# Designing a minibinder against a Rhodocyclales response regulator

The target is a response regulator from Rhodocyclales, possibly a single domain of the protein.

Target sequence: MPSPATILLVDDSRASRMLCASVMRSQRPDLNLLEAGNGEAALEILSTARPDLAVLDMNMPGISGLELAEKIRVSHPDITLALLTANVQEAIQRRAAGLGVRFFRKPIGEAVISDILQLLD

Starting binder sequence: RKAKFSLEEQEEIAEYILRQAKEFARQHGITDIDELYNYFSGDLAAISDKKLLRAFKKSLREFLKSQ

Predicted complex (target, then binder):
Amino acid sequence: MPSPATILLVDDSRASRMLCASVMRSQRPDLNLLEAGNGEAALEILSTARPDLAVLDMNMPGISGLELAEKIRVSHPDITLALLTANVQEAIQRRAAGLGVRFFRKPIGEAVISDILQLLD
Amino acid sequence: RKAKFSLEEQEEIAEYILRQAKEFARQHGITDIDELYNYFSGDLAAISDKKLLRAFKKSLREFLKSQ
């Protein structure tokens, strides 16, 4: 049996993480999910774990999702990164593309989560 | 499928979705509540309590009128 994929969810909203996790597990019941409420917590998790995919919200206290993505790109270049955010500014999309970070828009739903999970394939 | 979340969790999720829907409507100039509701129908599947769904839609309607 192949190992289950591990996804790190980074978002300062517990409700957002609950909703994401619920939809993800409904589509792939065997996922390992790790959660962080801010960028510092995410980096601490990454010091001991190696997720296949990190899904980052843009607007968080402290460092932003893009700032976190920059740090992860340096320290863990093999992790696939997705930005999932309500913030749709074109400048943010261009910065994400420059970092090789896939950009996805909230609202959280089956279609957007399906597209995010396809990054594991 | 059985309820994924307790009522307390559904209330927390509903408050979150409400904030996201208001911001989404403002950003995209959406004034039609049915259109806005359709954008969030996937998220709202997490809410099984009918009173909570009615309160959610009432709050959105009030928000759209105030815009």

Every structure here is predicted, and every outcome is calculated from the predicted interface rather than measured.

## The binder's N-terminal loop and helix 1

The first candidate carries F5Q, with the starting design as the reference. F5, in the binder's N-terminal loop, rests against target M18 and S22. The mutation is predicted to weaken binding. The complex cannot be modelled reliably, so the new contacts are unknown. A flexible, polar glutamine is probably a poor substitute for an aromatic ring beside a methionine.

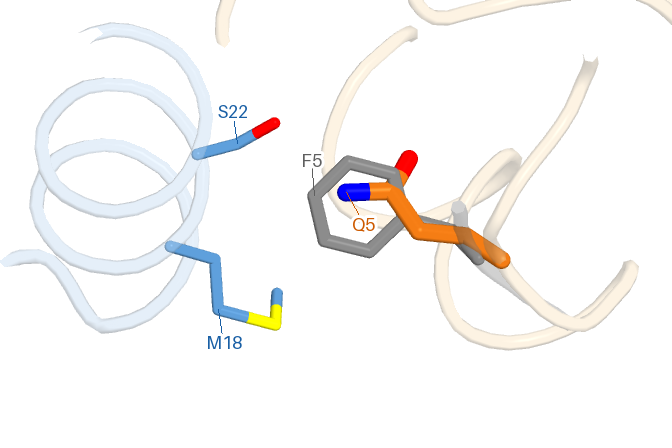
F5Q laid onto the earlier design's pose near target M18 and S22, with the old side chain in gray, the new one in orange and target residues in blue. The close-ups each come from a single predicted structure, whose polar contacts are dashed; only those that persist from model to model count as bonds in the text.

Next comes Y16S/F24N/F40V. On binder helix 1, Y16 lies against target S13, A15 and S16 and hydrogen bonds to target S16 and K106. Binder F24, also on helix 1, and F40, on helix 2, both contact target P107. This candidate is disfavored by the calculation and has no dependable binding pose. Losing three aromatic rings likely strips away much of the contact surface, though their separate contributions cannot be read from this result.

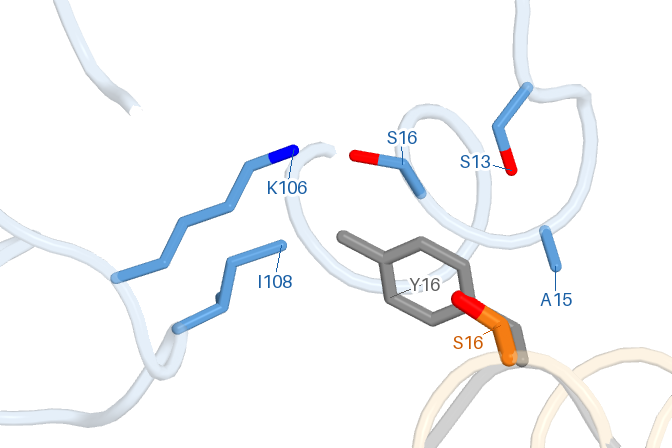
Y16S laid onto the earlier design's pose, with target S13, A15, S16, K106 and I108.

Q20S shortens a helix 1 side chain that only grazes target A86 and K106. The score is essentially unchanged, and the reference stays. Serine makes no lasting contact, while binder I13 and Y16 pick up contacts with target L19. The glutamine seems to contribute little at this edge of the site.

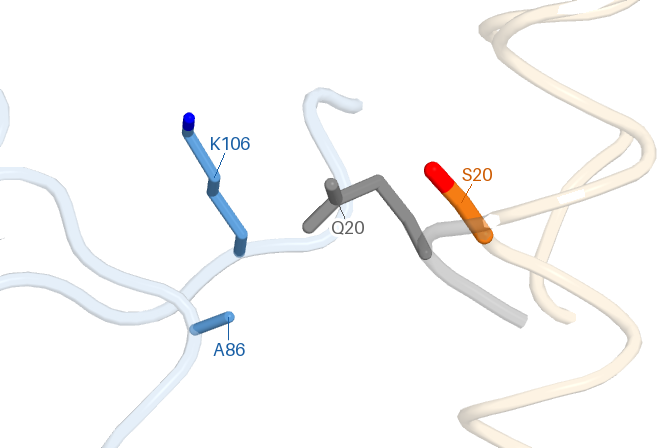
Q20S with target A86 and K106.

## The N-terminal loop and helices 2 and 3

K2L/Y37M changes one residue in the binder's loop and one on helix 2, neither of which is in regular contact with the target. The candidate is expected to be a stronger binder and becomes the reference. L2 now sits against target V23, while M37 stays out of the interface. Pairing leucine with valine, and so extending the hydrophobic contact, is a plausible explanation, although an indirect effect of M37 cannot be excluded.

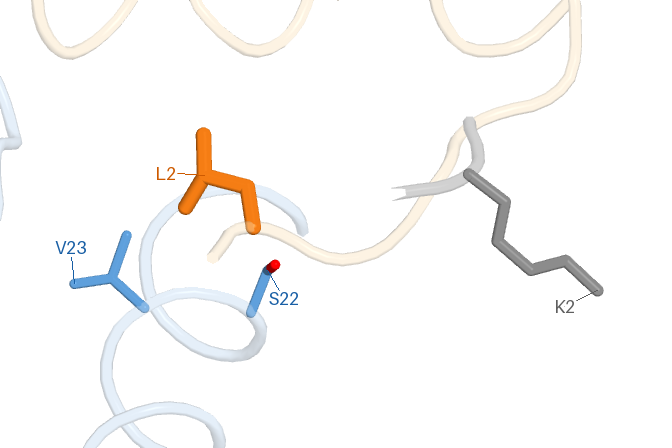
K2L with target S22 and V23, the old binder laid onto the new pose.

In D43Q/A45R/A55S, only the first position is already engaged. D43, on binder helix 2, touches target L19, P107 and I108 and hydrogen bonds to the I108 backbone. A45 on the same helix and A55 on helix 3 have no consistent partners. The combination is favored by the calculation, and all three mutations are carried forward.

Q43 keeps the backbone hydrogen bond and the contacts with L19 and I108, but loses P107. R45 forms a salt bridge with target E110, and S55 remains uninvolved. A neutral amide may be easier than a carboxylate to bury among hydrophobic residues, and the new charge pair may help, but neither effect is isolated.

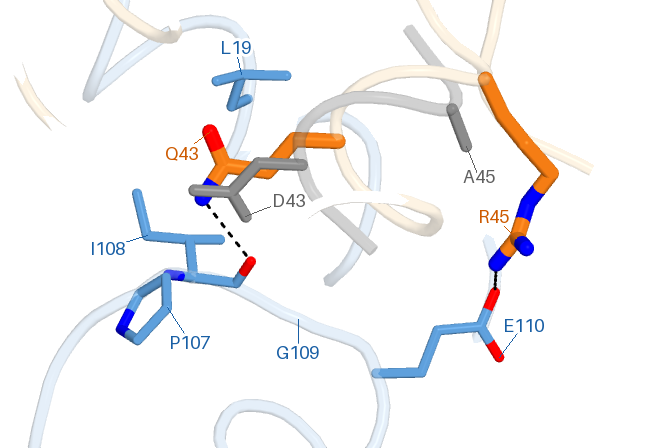
D43Q and A45R with target L19, P107, I108, G109 and E110.

## Helix 1 and the loop leading into it

Y16D/Q27K makes two changes on binder helix 1. In the current reference, Y16 contacts target A15, S16 and L19 and hydrogen bonds to target S16 and K106, whereas Q27 has no stable partner. The candidate underperforms in silico by a wide margin, and no reliable pose emerges. Aspartate might seem a good match for K106, but it is much shorter than tyrosine and puts a charge where a ring met nonpolar surface. That is the likelier cause, though K27 may contribute.

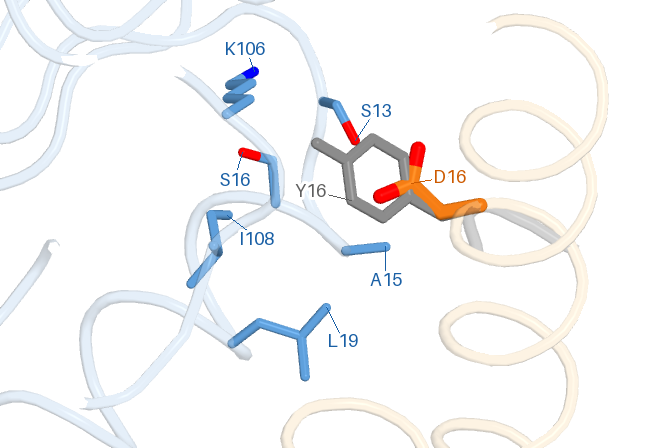
Y16D laid onto the earlier design's pose, with target S13, A15, S16, L19, K106 and I108.

Y16S now appears alone, replacing the same ring and its two hydrogen bonds with a small hydroxyl side chain. It is inferior by the score. The binder's serine only brushes target S13, A15 and S16, and binder E12 loses its contact with target M18. A hydroxyl apparently is not enough without the ring that fills the space and carries it out to its partners.

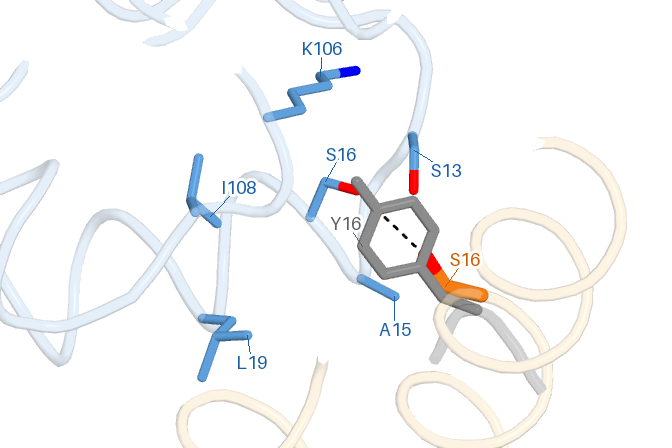
Y16S with target S13, A15, S16, L19, K106 and I108.

A3N alters a loop residue of the binder whose backbone hydrogen bonds to target S22. The calculation has no clear preference, so A3 is retained. N3 makes only glancing contact with target S22 and R25, and the backbone bond is no longer seen. That bond may be worth little, or the light new contacts may offset its loss.

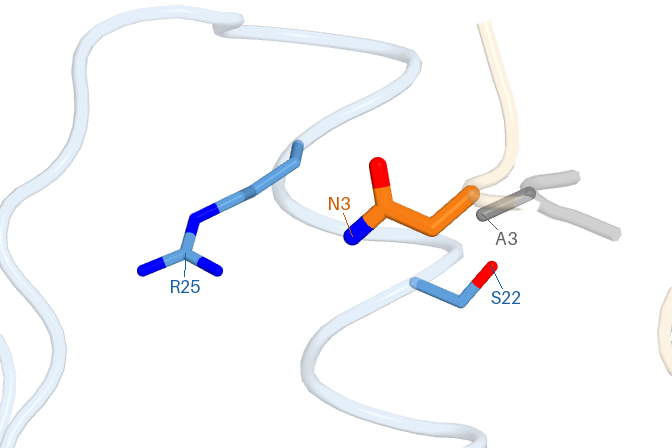
A3N with target S22 and R25.

Y16I puts a branched aliphatic side chain in place of the tyrosine that covers target A15, S16 and L19 and reaches K106. This is predicted to weaken binding greatly, and the model cannot place the binder with confidence. Isoleucine is hydrophobic, but it lacks both the flat ring and the hydroxyl. Taken with the serine and aspartate candidates, this suggests that the position needs tyrosine's combination of reach, shape and hydrogen bonding.

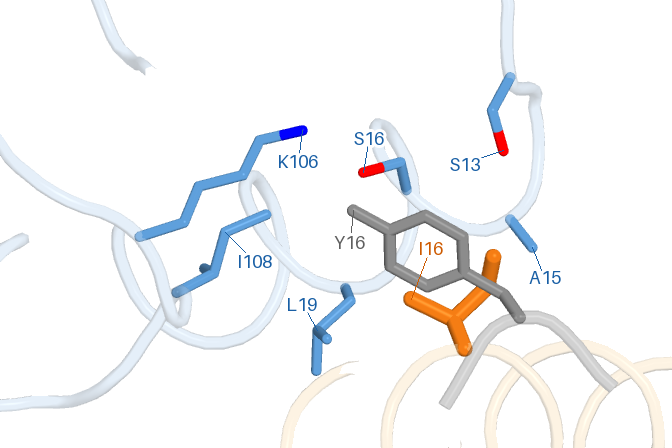
Y16I with target S13, A15, S16, L19, K106 and I108.

## Helices 1 and 2 facing target L19 and P107

Y39A removes a large helix 2 side chain that has no persistent contact with the target. The candidate outperforms the reference in silico and takes its place. A39 lightly touches target P107, and binder Q43 gains a contact with that proline while F24 loses one. Removing unused bulk may let helix 2 settle differently against the target's loop, although these small shifts do not fully explain the gain.

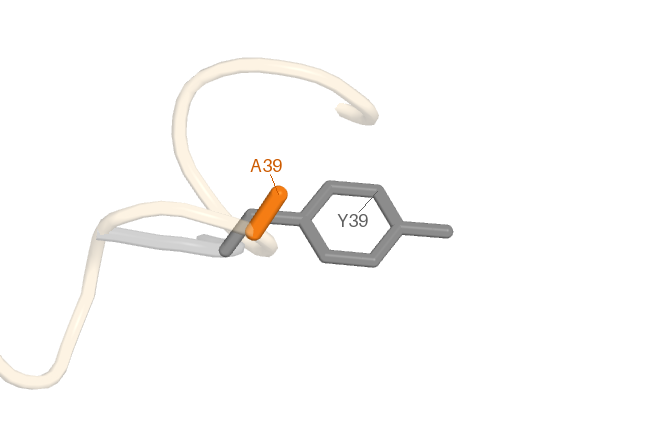
Y39A, with no target residue close enough to be drawn.

A3K/I13R/I17V spans the binder's loop and helix 1. The A3 backbone bonds to target S22, I13 nestles against target M18 and L19, and I17 just reaches L19. The set is strongly disfavored by the calculation, leaving no trustworthy pose to inspect. The main suspect is R13, which brings a long, charged side chain to a hydrophobic patch, but the other two mutations could share responsibility.

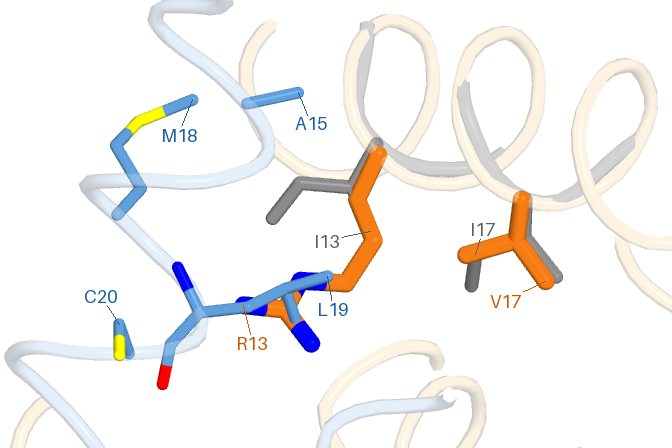
I13R and I17V laid onto the earlier design's pose, with target A15, M18, L19 and C20.

F40I keeps a hydrophobic residue at the helix 2 position that lies against target P107. The candidate is expected to be a much weaker binder. I40 fails to hold a contact with the target, and binder I13 also loses target L19. Aromatic faces stack well on proline rings, and the shorter, branched isoleucine probably cannot reproduce that fit. The loss at I13 suggests that the disturbance spreads to helix 1.

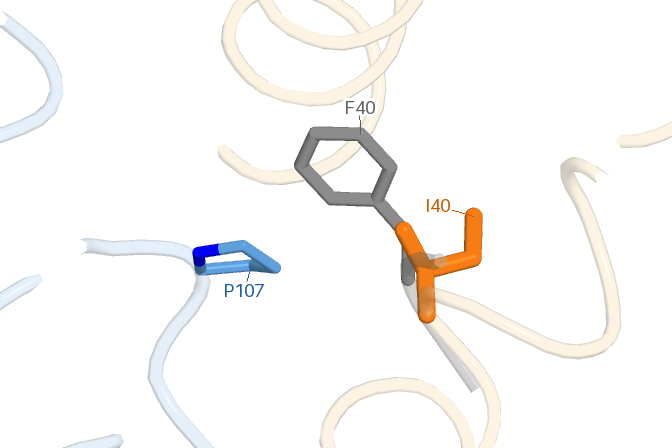
F40I with target P107.

## The N-terminus and the patch around target M18

R1L replaces the binder's first residue, an arginine in marginal contact with target S26. The mutation is disfavored by the calculation. L1 finds no regular partner, and farther away binder Q43 loses target P107. Leucine may be poorly suited to an exposed position with no hydrophobic surface to cover.

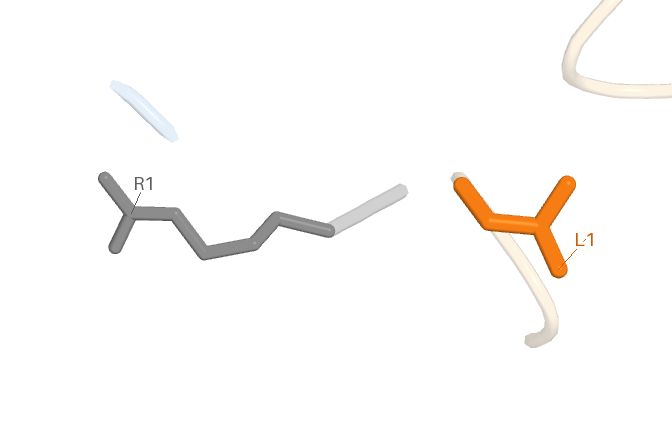
R1L, with the old binder laid onto the new pose and no target residue close enough to be drawn.

R1M offers a more flexible nonpolar side chain in place of that arginine near target S26. It is inferior to the reference by the score. M1 preserves the faint contact with S26, but Q43 again loses P107. Both results fit a preference for a polar terminus, although the local contacts do not explain the distant change.

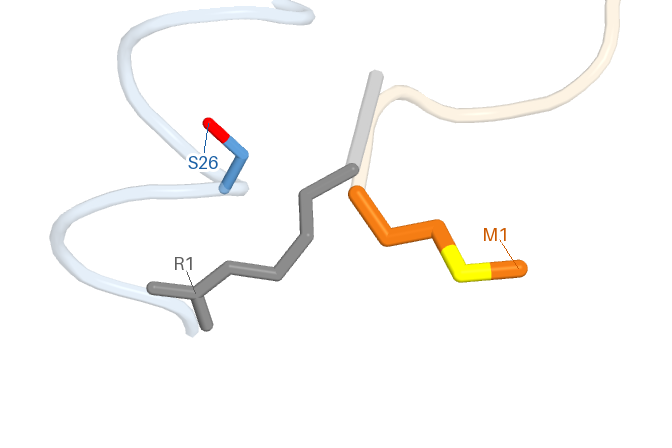
R1M with target S26.

I13W enlarges the helix 1 residue that fits against target M18 and L19. The candidate falls far below the reference by the score, and its placement on the target becomes uncertain. Tryptophan is probably too bulky here. The earlier candidate containing I13R also had a larger side chain at this position, so both are consistent with a snug space suited to isoleucine.

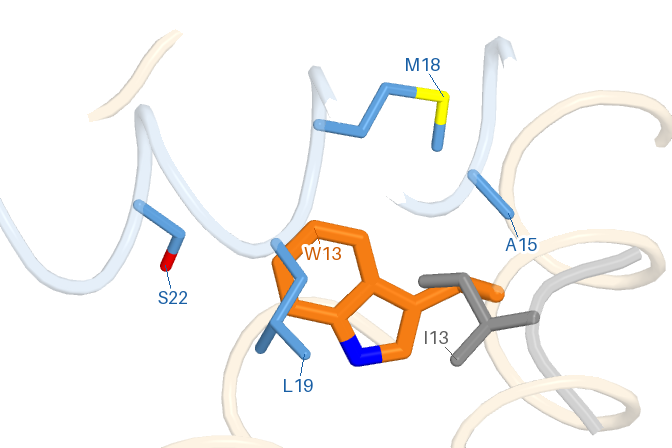
I13W with target A15, M18, L19 and S22.

E12D/A39S combines two chemically modest changes. E12, on binder helix 1, contacts target R14 and M18 and forms a salt bridge with R14, while A39, on helix 2, skims target P107. Together they are predicted to weaken binding sharply. D12 has only slight contact with target R14 and A15, and the salt bridge is gone. S39 has no lasting partner, and binder Q43 loses P107. Aspartate keeps the charge but is one methylene shorter, which likely costs it the necessary reach. Serine may also disturb the fit near the proline, and the two effects cannot be separated.

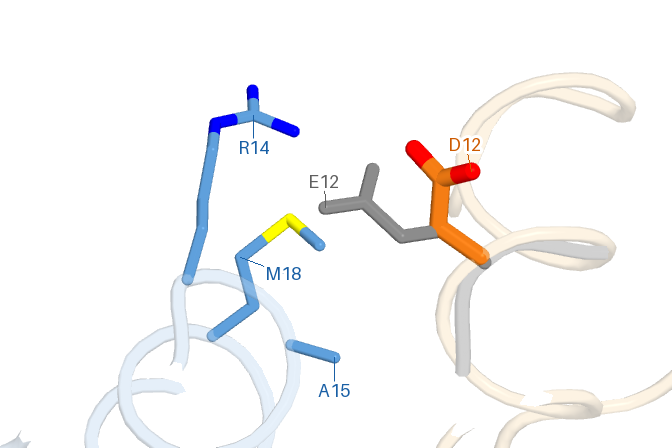
E12D with target R14, A15 and M18.

## The edges of the interface

G42T adds a side chain to binder helix 2, where glycine makes only a passing contact with target I108. The mutation is predicted to strengthen binding, and this candidate becomes the reference. T42 lies against target G109 and E110. Elsewhere, binder I13 gains target A15 and F24 regains P107, while Q43 loses P107. Threonine likely fills space that glycine leaves empty, with a small, partly polar side chain suited to a glycine and glutamate surface.

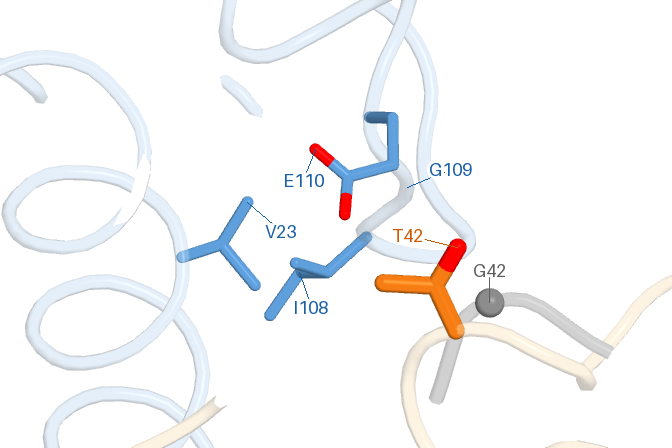
G42T with target V23, I108, G109 and E110.

R1E reverses the charge of the binder's terminal residue, which sits just within reach of target S26. The candidate performs about the same in silico, and R1 is kept. E1 touches S26 as lightly as arginine does. Since glutamate is tolerated where leucine and methionine are disfavored, polarity appears to matter more than the sign of the charge.

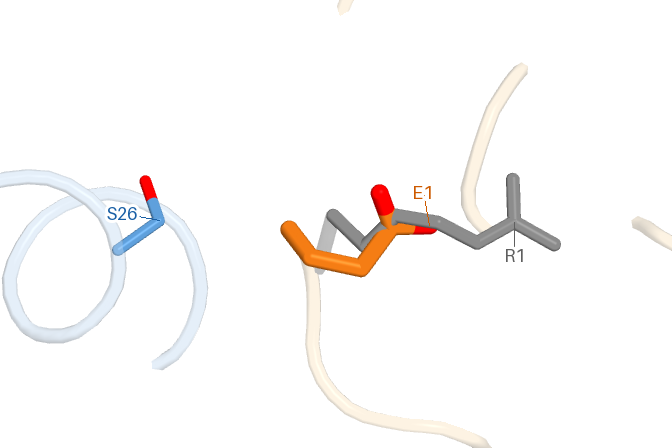
R1E with target S26.

Q20E/F24Y/R45A changes three binder residues. On helix 1, Q20 grazes target K106 and P107, and F24 rests on P107. On helix 2, R45 forms the salt bridge with target E110. The calculation rates this candidate about level with the reference, so it is not adopted.

E20 lightly contacts target A86 and K106, and Y24 preserves the ring contact with P107. A45 has no partner, and binder Y16 loses its hydrogen bond to target S16. The R45 salt bridge therefore seems dispensable in this setting, though gains and losses among the three mutations could cancel.

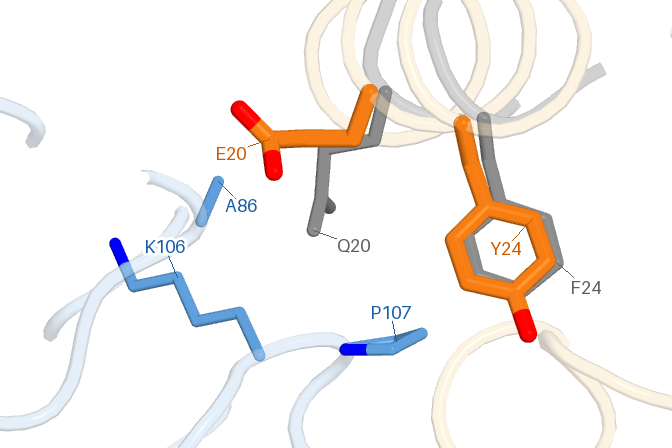
F24Y and Q20E with target A86, K106 and P107.

## What the target asks of a binder

The best design is the reference established by G42T, carrying K2L/Y37M/Y39A/G42T/D43Q/A45R/A55S. It is far superior to the starting design by the score, and its interface is predicted with confidence.

Final binder sequence: RLAKFSLEEQEEIAEYILRQAKEFARQHGITDIDELMNAFSTQLRAISDKKLLRSFKKSLREFLKSQ

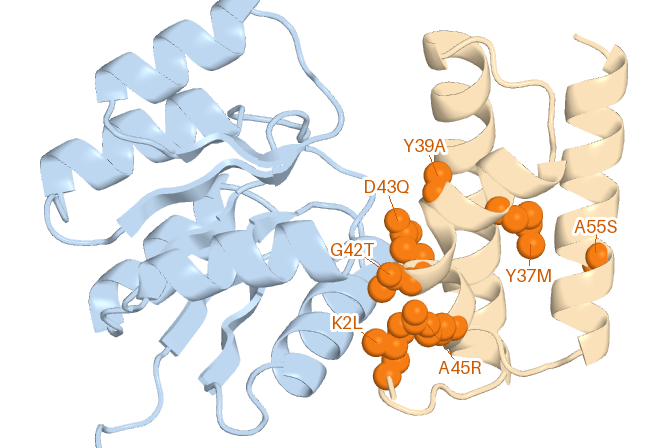
The whole final complex, with the target in pale blue, the binder in pale orange and the side chains that differ from the start as orange spheres.

Along the target helix that runs from R14 to V23, the predictions favor closely fitted hydrophobic side chains with polar partners beside them. Binder F5 supplies a ring against target M18 and S22, and I13 a medium aliphatic side chain against target A15, M18 and L19. Binder Y16 covers the same helix while hydrogen bonding to target S16 and K106, and no replacement tried matches it. Binder glutamates E9 and E12 pair with target R14, and the full length of E12 probably matters. L2 extends the nonpolar contact to target V23, although it is only tested alongside another mutation.

Along the target's P107 to E110 stretch, the predictions favor phenylalanine at binder position 40 against the proline, with a second ring at 24, where tyrosine appears acceptable. They also favor a small alanine at 39 and a threonine at 42 against target G109 and E110. Binder Q43, which hydrogen bonds to the target's I108 backbone, and R45, which pairs with target E110, arrive together in a favored set, but the salt bridge may be optional. Positions 3 and 20 tolerate the polar substitutions tried singly there.

The calculations argue against giving up the rings at binder positions 5, 16 and 40, crowding position 13, or making the first residue hydrophobic. Candidates that put a charge at 13 or 16, or shorten E12, are also strongly disfavored, though each carries other mutations. At the center of this interface, the predictions favor side chains of matching length and shape, and keeping only the hydrophobicity is not enough.